Biochemist: A tryptophan near the start of the chain marks the site in question on our target, a heavy-metal-associated domain-containing protein from Arenibacter.

The target sequence is: MWAVAKIQHLKTDADRLKIIRNLNRILDIRVVDVDVLEGKLFFRYKNSFAFEQAKRELYRIGYPMITYTRSGEPNESTDQSYWT

The binder starts as this nanobody: QVQLQESGGGLVQPGGSLRLSCAASGFTVSDYTMGWFRQAPGKEREFVAASLGRIPYTNYADSVKGRFTISTDNAKNTVYLQMNSLNSGDTAVYYCAALRRIGVNRYRPENYDYWGQGTQVTVSS

Predicted starting complex, target first:
Amino acid sequence: MWAVAKIQHLKTDADRLKIIRNLNRILDIRVVDVDVLEGKLFFRYKNSFAFEQAKRELYRIGYPMITYTRSGEPNESTDQSYWT
Amino acid sequence: QVQLQESGGGLVQPGGSLRLSCAASGFTVSDYTMGWFRQAPGKEREFVAASLGRIPYTNYADSVKGRFTISTDNAKNTVYLQMNSLNSGDTAVYYCAALRRIGVNRYRPENYDYWGQGTQVTVSS
Repeated sequence: MWAVAKIQHLKTDADRLKIIRNLNRILDIRVVDVDVLEGKLFFRYKNSFAFEQAKRELYRIGYPMITYTRSGEPNESTDQSYWT
Repeated sequence: QVQLQESGGGLVQPGGSLRLSCAASGFTVSDYTMGWFRQAPGKEREFVAASLGRIPYTNYADSVKGRFTISTDNAKNTVYLQMNSLNSGDTAVYYCAALRRIGVNRYRPENYDYWGQGTQVTVSS
């Protein structure tokens, strides 16, 4: 499963590094990219619990998700074959 | 053993189109962030387009949005750059590049691990 999230206060390389360091502590989260120009975070997650854990952690460190798009939600069995 | 080979460059009139190809070997393009960069004479290499590969996401430099399209053919392990509505500002050597590292800035050429040789695109009036 993967997500793209618009992140509040993501403006600099320092913000990017802080987000990466804190999300790398979450076992079932895999950061794909952090785009400071668009203020977006791209990540993969194992399950809905891991997604909510990433959302809470981002809020805790001062970089809350504003909006997000998720794919590979569990009710799409064919979608599981699209995500590696 | 990793190789990227660009092709499809050439001379084109303003308003014309070209399709660049980048054949990859030694790795699977869908596992990498694949990028296109360009370099005009006397200028630094600049970002053109990227495909994240691991998720279905592409993005473009503002100067090429709506005119250029990055795509991949996983069966051929090849990345394309379709360039439409070309103008003189698009004249440059175009480079294909691959980025393996997770969580790095894909707009910066120094973060890319592998590069092709470049293909010349010239837009003349």

Structural biologist: All the structures and outcomes here are computed, not measured, so real binding may differ. Numbering runs sequentially along each chain, with no antibody scheme.

Biochemist: Is the nanobody variant with Arg54→Tyr in CDR2 and Gly103→Asp, Val104→Met and Tyr107→Lys in CDR3 a stronger binder than the start?

Structural biologist: No, it is predicted to be weaker. Neither design can be placed reliably on the target, so contacts cannot explain why. The start remains our reference, the best design so far.

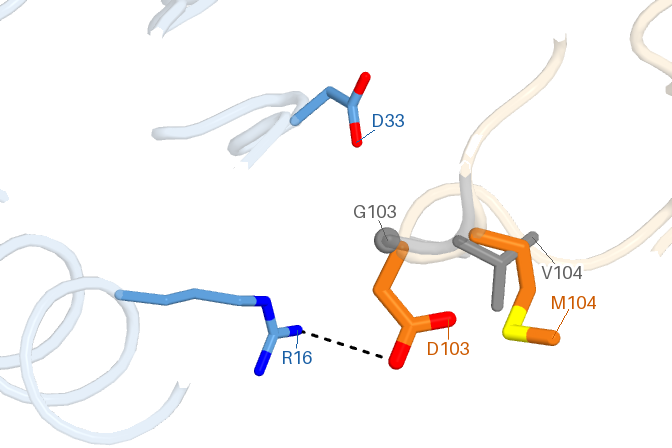
Gly103→Asp and Val104→Met near target Arg16 and Asp33, with old side chains gray, new ones orange and target residues blue. Throughout, dashed lines are the polar contacts of just the one model drawn; the text counts only contacts that most of the models share.

Biochemist: How does Arg101→Gln with Ile102→Leu, both in CDR3, compare in affinity?

Structural biologist: It outperforms the reference in the prediction and takes its place. A definite pose emerges, with Leu102 against target Arg30, while Gln101 has no consistent partner. Removing a positive charge may ease the approach to the target's arginines, but neither replacement is tested alone.

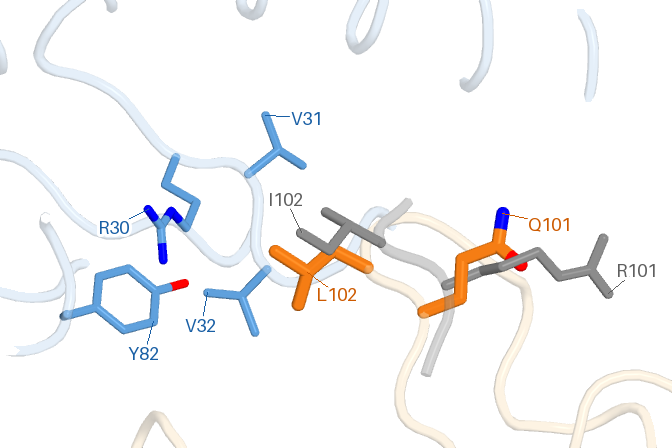
Ile102→Leu and Arg101→Gln with target Arg30, Val31, Val32 and Tyr82.

Biochemist: Is Val104→Ala a neutral replacement?

Structural biologist: No, it is modelled as beneficial, and it carries forward. Both side chains merely graze target Arg16 and Asp33, but binder Arg106 gains packing against target Asp35. The smaller residue may let CDR3 settle better.

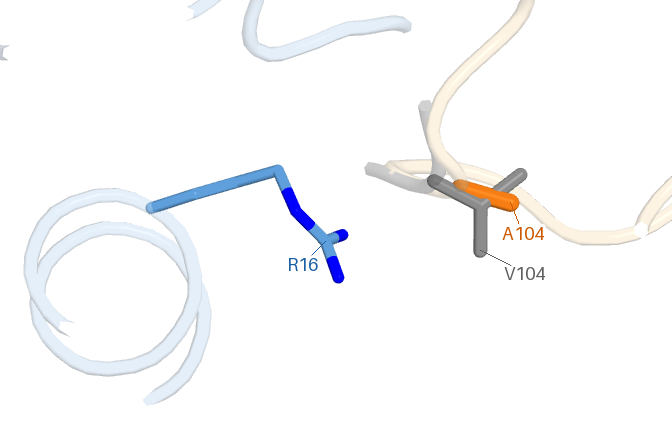
Val104→Ala beside target Arg16.

Biochemist: How does a variant with Arg54→Leu, Pro56→His and Tyr57→Ile in CDR2, plus Arg106→His, stack up?

Structural biologist: Far behind in predicted binding, with no dependable pose. In the reference, Pro56 rests on target Trp2, Tyr57 hydrogen-bonds to target Glu38 and Lys40 and lies against Phe42, and Arg106 forms salt bridges with target Asp33, Asp35 and Glu38. Losing these probably outweighs relieving the repulsion between binder Arg54 and target Arg44.

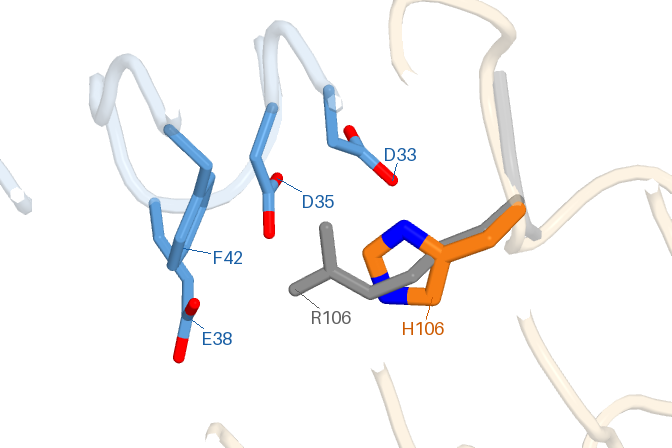
Arg106→His with target Asp33, Asp35, Glu38 and Phe42.

Biochemist: Would a variant with Val29→Ile in CDR1, Arg54→Glu, Leu102→Val and Ala104→Gln bind less well?

Structural biologist: No, it is expected to bind far better, and becomes the reference. Glu54 turns the repulsion with target Arg44 into a salt bridge, a plausible contributor, though not isolated here. Ile29, like the valine, has no stable contact, and positions 102 and 104 still only brush the target. Elsewhere, binder Tyr57, Thr58 and Gln101 gain packing on target Trp83, Thr84 and Val32 respectively, while Ile55 leaves target Phe43 and Arg106 loses its bridge to target Glu38.

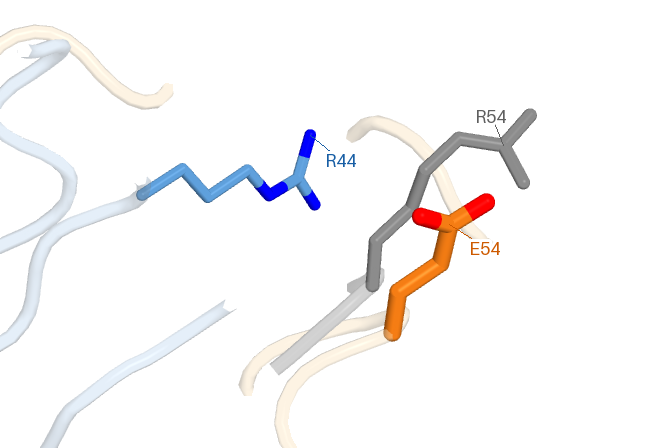
Arg54→Glu beside target Arg44.

Biochemist: If the binder carried Pro56→Leu, would binding get stronger?

Structural biologist: No, predicted binding weakens sharply, and the placement becomes uncertain. Pro56 sits against target Trp2 and Thr84 and shares a backbone hydrogen bond with the latter. Its ring may hold CDR2 in the shape those contacts need.

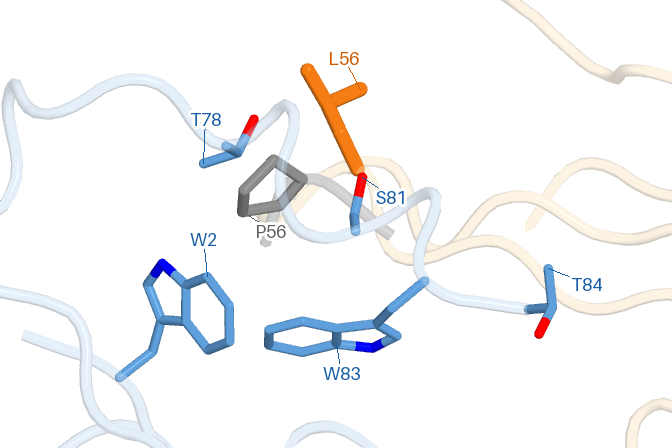
Pro56→Leu with target Trp2, Trp83 and Thr84.

Biochemist: Is the CDR2 variant with Leu52→Arg, Glu54→Asp, Ile55→Val and Tyr57→Phe a stronger binder?

Structural biologist: No, it is computed to be much weaker, and the pose shifts. Arg52 forms a salt bridge with target Asp33, where leucine only packed, but the shorter Asp54 loses target Arg44, Val55 loses target Val32, and Phe57 lacks the hydroxyl for bonding to target Lys40. Binder Gly103 also trades its backbone pairing with target Val32 for a bond to Asp33. No single replacement can be blamed.

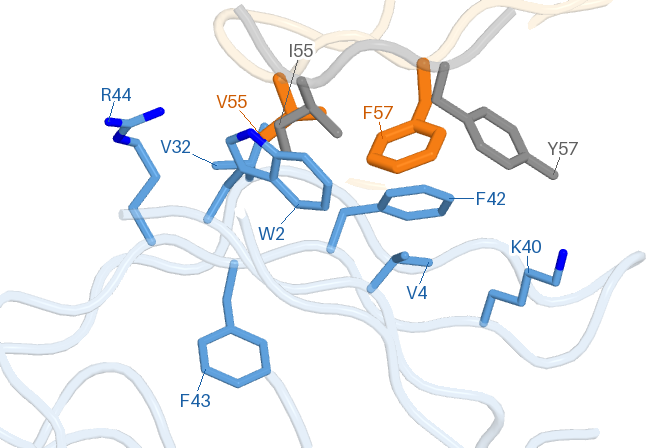
Tyr57→Phe and Ile55→Val with target Trp2, Val4, Val32, Lys40 and Phe42.

Biochemist: I would like to know how Thr58→Ile with Gly103→Tyr compares in affinity.

Structural biologist: It falls far short in the prediction, despite added contacts. Ile58 stays on target Thr84 and adds a backbone bond with Tyr82. Tyr103 keeps glycine's backbone bonds to target Arg16 and Val32 and leans on target Ile20 and Val31. However, binder Arg106 no longer packs against target Asp33 and Asp35, so the extra bulk may unsettle CDR3.

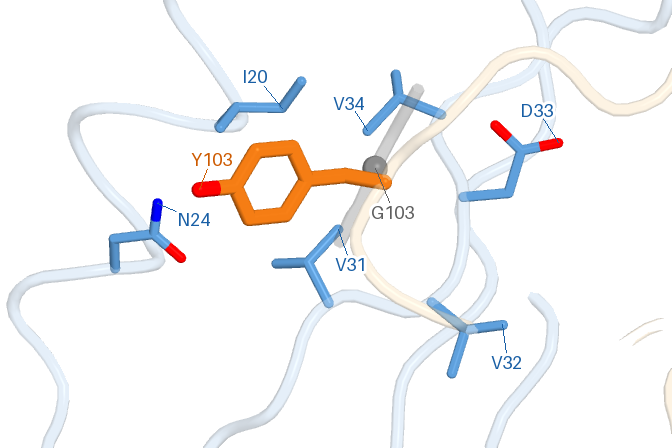
Gly103→Tyr with target Ile20, Val31, Val32 and Asp33.

Biochemist: Are Glu54→Gln, Pro56→Thr, Gly103→Arg and Tyr107→Arg neutral together?

Structural biologist: No, they are modelled as highly detrimental, leaving no credible pose. The variant gives up the charge facing target Arg44, the proline on target Trp2, and a tyrosine that hydrogen-bonds to target Asp35 and covers Leu37. Arg103 might also repel target Arg16, but these effects cannot be separated.

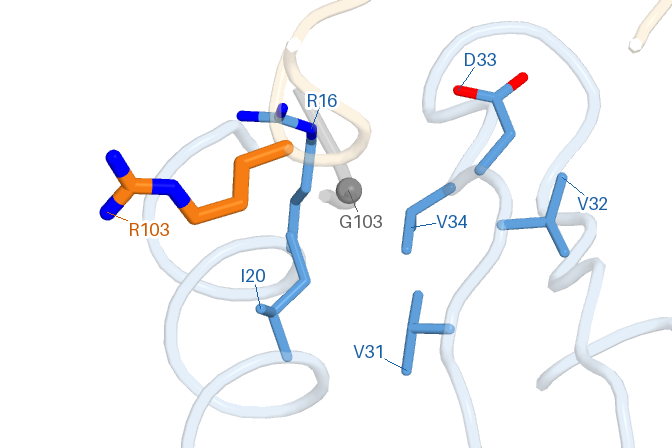
Gly103→Arg with target Arg16, Ile20 and Val32.

Biochemist: How does Pro56→Tyr with Arg106→Tyr stack up?

Structural biologist: Well behind the reference in computed binding, and without a trustworthy placement. Tyrosine offers neither proline's backbone constraint beside target Trp2 nor arginine's charge for target Asp33 and Asp35. Either loss could matter.

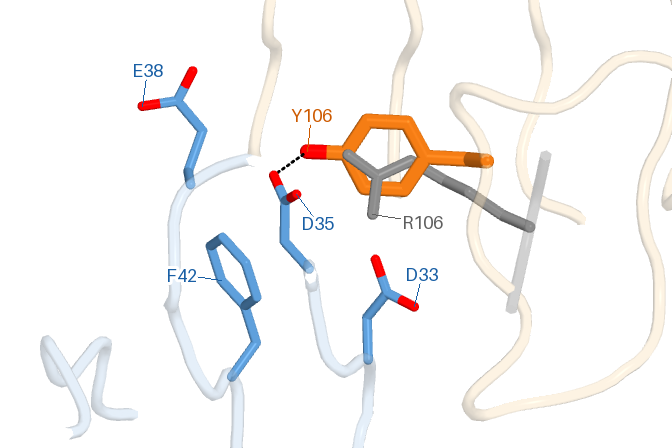
Arg106→Tyr with target Asp33, Asp35, Glu38 and Phe42.

Biochemist: Would the Val102→Met variant bind less well?

Structural biologist: No, it is expected to bind about as well. Both residues only skim target Ile20, Val31 and Val32, so the longer side chain apparently finds nothing more to hold. The reference keeps valine.

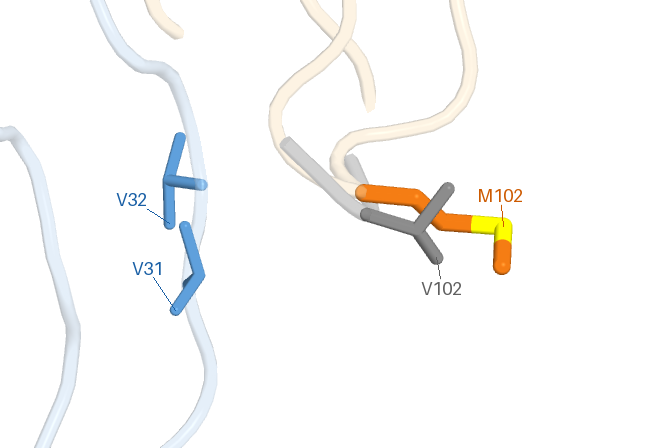
Val102→Met beside target Val31 and Val32.

Biochemist: If the binder carried Tyr57→Trp and Tyr107→Phe, would binding strengthen?

Structural biologist: No, it is predicted to weaken greatly. Trp57 keeps target Phe42 and reaches Val4, but loses target Trp83 and the hydrogen bond to Lys40. Phe107 hardly meets target Asp35, and binder Glu54 loses its salt bridge. The tyrosine hydroxyls may be important against these charged partners.

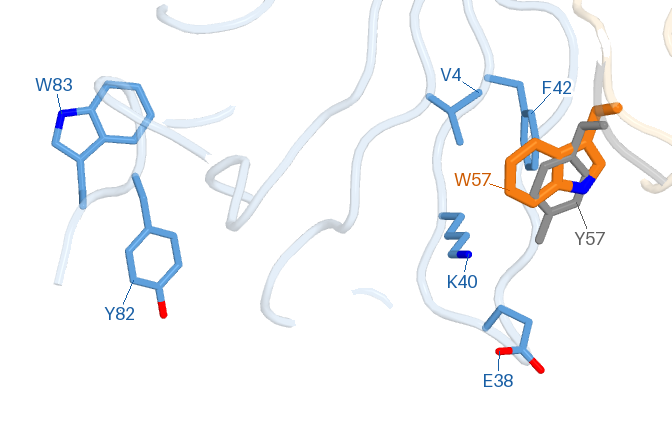
Tyr57→Trp with target Val4, Lys40, Phe42 and Trp83.

Biochemist: Is the Pro56→Gly variant a stronger binder?

Structural biologist: No, far weaker in the model, with no settled pose. Glycine has no ring to lay against target Trp2 and Thr84, and probably loosens the loop. Since the larger leucine also fares badly, proline's shape seems to matter more than size.

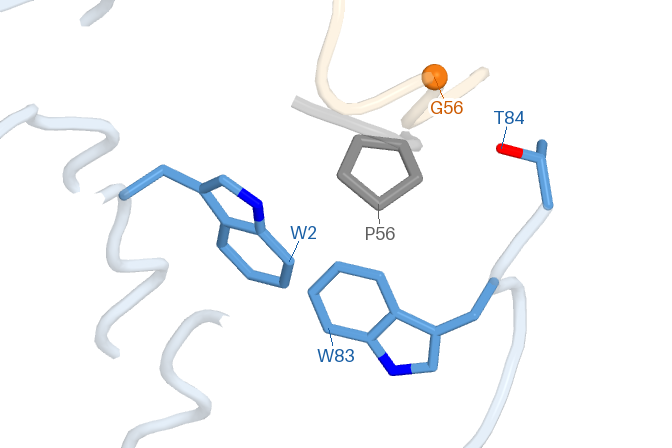
Pro56→Gly with target Trp2, Trp83 and Thr84.

Biochemist: How does Gln104→Val compare with the reference in affinity?

Structural biologist: Its predicted affinity is much lower. Both residues touch target Arg16 and Asp33 only lightly, so local contacts explain little. Farther away, binder Glu54 switches its salt bridge from target Arg44 to Arg30, and binder Thr58 and Gln101 lose their packing. Valine also trails alanine here, suggesting that branching next to the backbone distorts the loop.

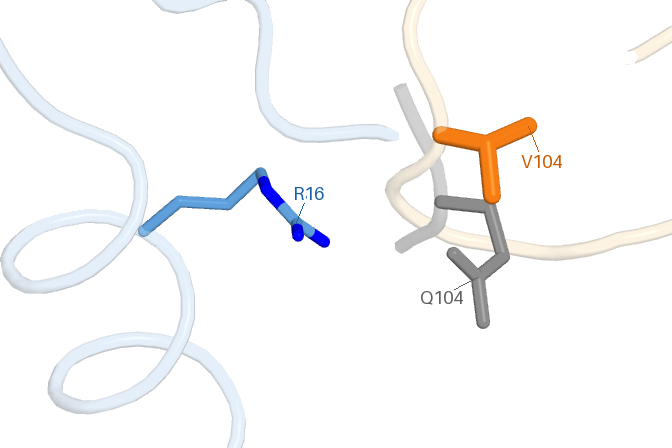
Gln104→Val beside target Arg16.

Biochemist: Is combining Ser30→Thr in CDR1 with Leu52→Val, Tyr107→Phe and Arg108→Lys neutral?

Structural biologist: No, it is computed to be very detrimental. Val52 loses leucine's packing on target Asp33 and Phe42, and Phe107 lies against target Trp83 instead of Asp35 and Leu37. Binder Ser30 and Arg108 have only glancing contacts to lose, so the other replacements seem likelier causes.

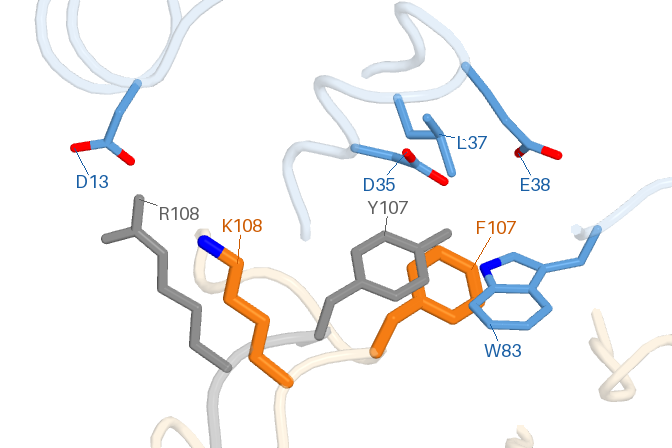
Tyr107→Phe and Arg108→Lys with target Asp13, Asp35, Leu37 and Trp83.

Biochemist: How does the variant with Thr58→His, Gly103→Met, Arg106→Leu and Tyr107→Asn stack up?

Structural biologist: Far behind on predicted binding, in a shifted pose. His58 leaves target Thr84, Met103 loses glycine's backbone bonds, Leu106 meets target Asp33 without a salt bridge, and Asn107 finds no lasting partner. A new bridge from binder Asp31 to target Arg44 apparently cannot compensate.

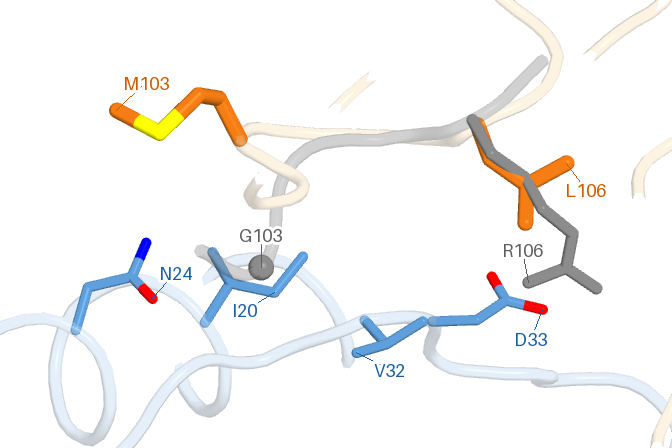
Arg106→Leu and Gly103→Met with target Ile20, Asn24, Val32 and Asp33.

Biochemist: Which design is best overall?

Structural biologist: The one carrying Val29→Ile, Arg54→Glu, Arg101→Gln, Ile102→Val and Val104→Gln relative to the start. It is predicted to bind far better than that nanobody, with a confidently modelled interface.

Its sequence is: QVQLQESGGGLVQPGGSLRLSCAASGFTISDYTMGWFRQAPGKEREFVAASLGEIPYTNYADSVKGRFTISTDNAKNTVYLQMNSLNSGDTAVYYCAALRQVGQNRYRPENYDYWGQGTQVTVSS

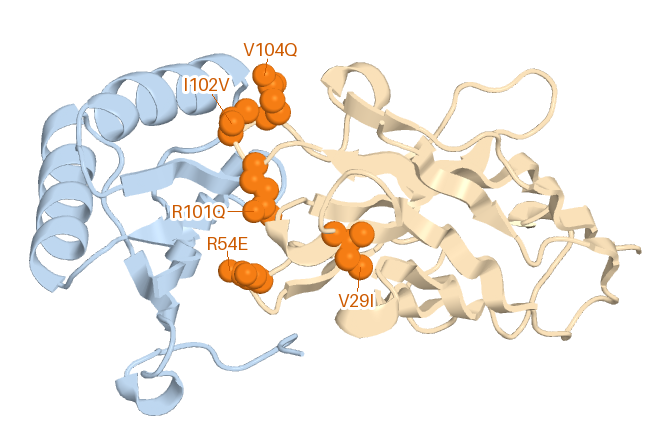
The whole final complex, with the target pale blue, the binder pale orange and side chains that differ from the start as orange spheres.

Biochemist: So what does this target want from a binder?

Structural biologist: In CDR2, the predictions favor hydrophobic Leu52 and Ile55 against target Phe42, a glutamate at 54 to reach target Arg44, and proline at 56 on target Trp2 and Thr84. Tyr57 supplies a ring for target Phe42 and Trp83 and a hydrogen bond to Lys40, while Thr58 rests on target Thr84.

In CDR3, they favor neutral Gln101 against target Val32 and Arg44, a compact Gly103 whose backbone bonds to target Arg16 and Val32, positive Arg106 for target Asp33 and Asp35, and Tyr107 for target Asp35 and Leu37. Binder position 102 accepts valine or methionine.

Single replacements argue most directly against losing Pro56 or putting valine at 104. The combined ones suggest avoiding positive charge opposite target Arg44, bulk at 103, and the loss of Arg106 or either contacting tyrosine, even when new contacts appear in exchange.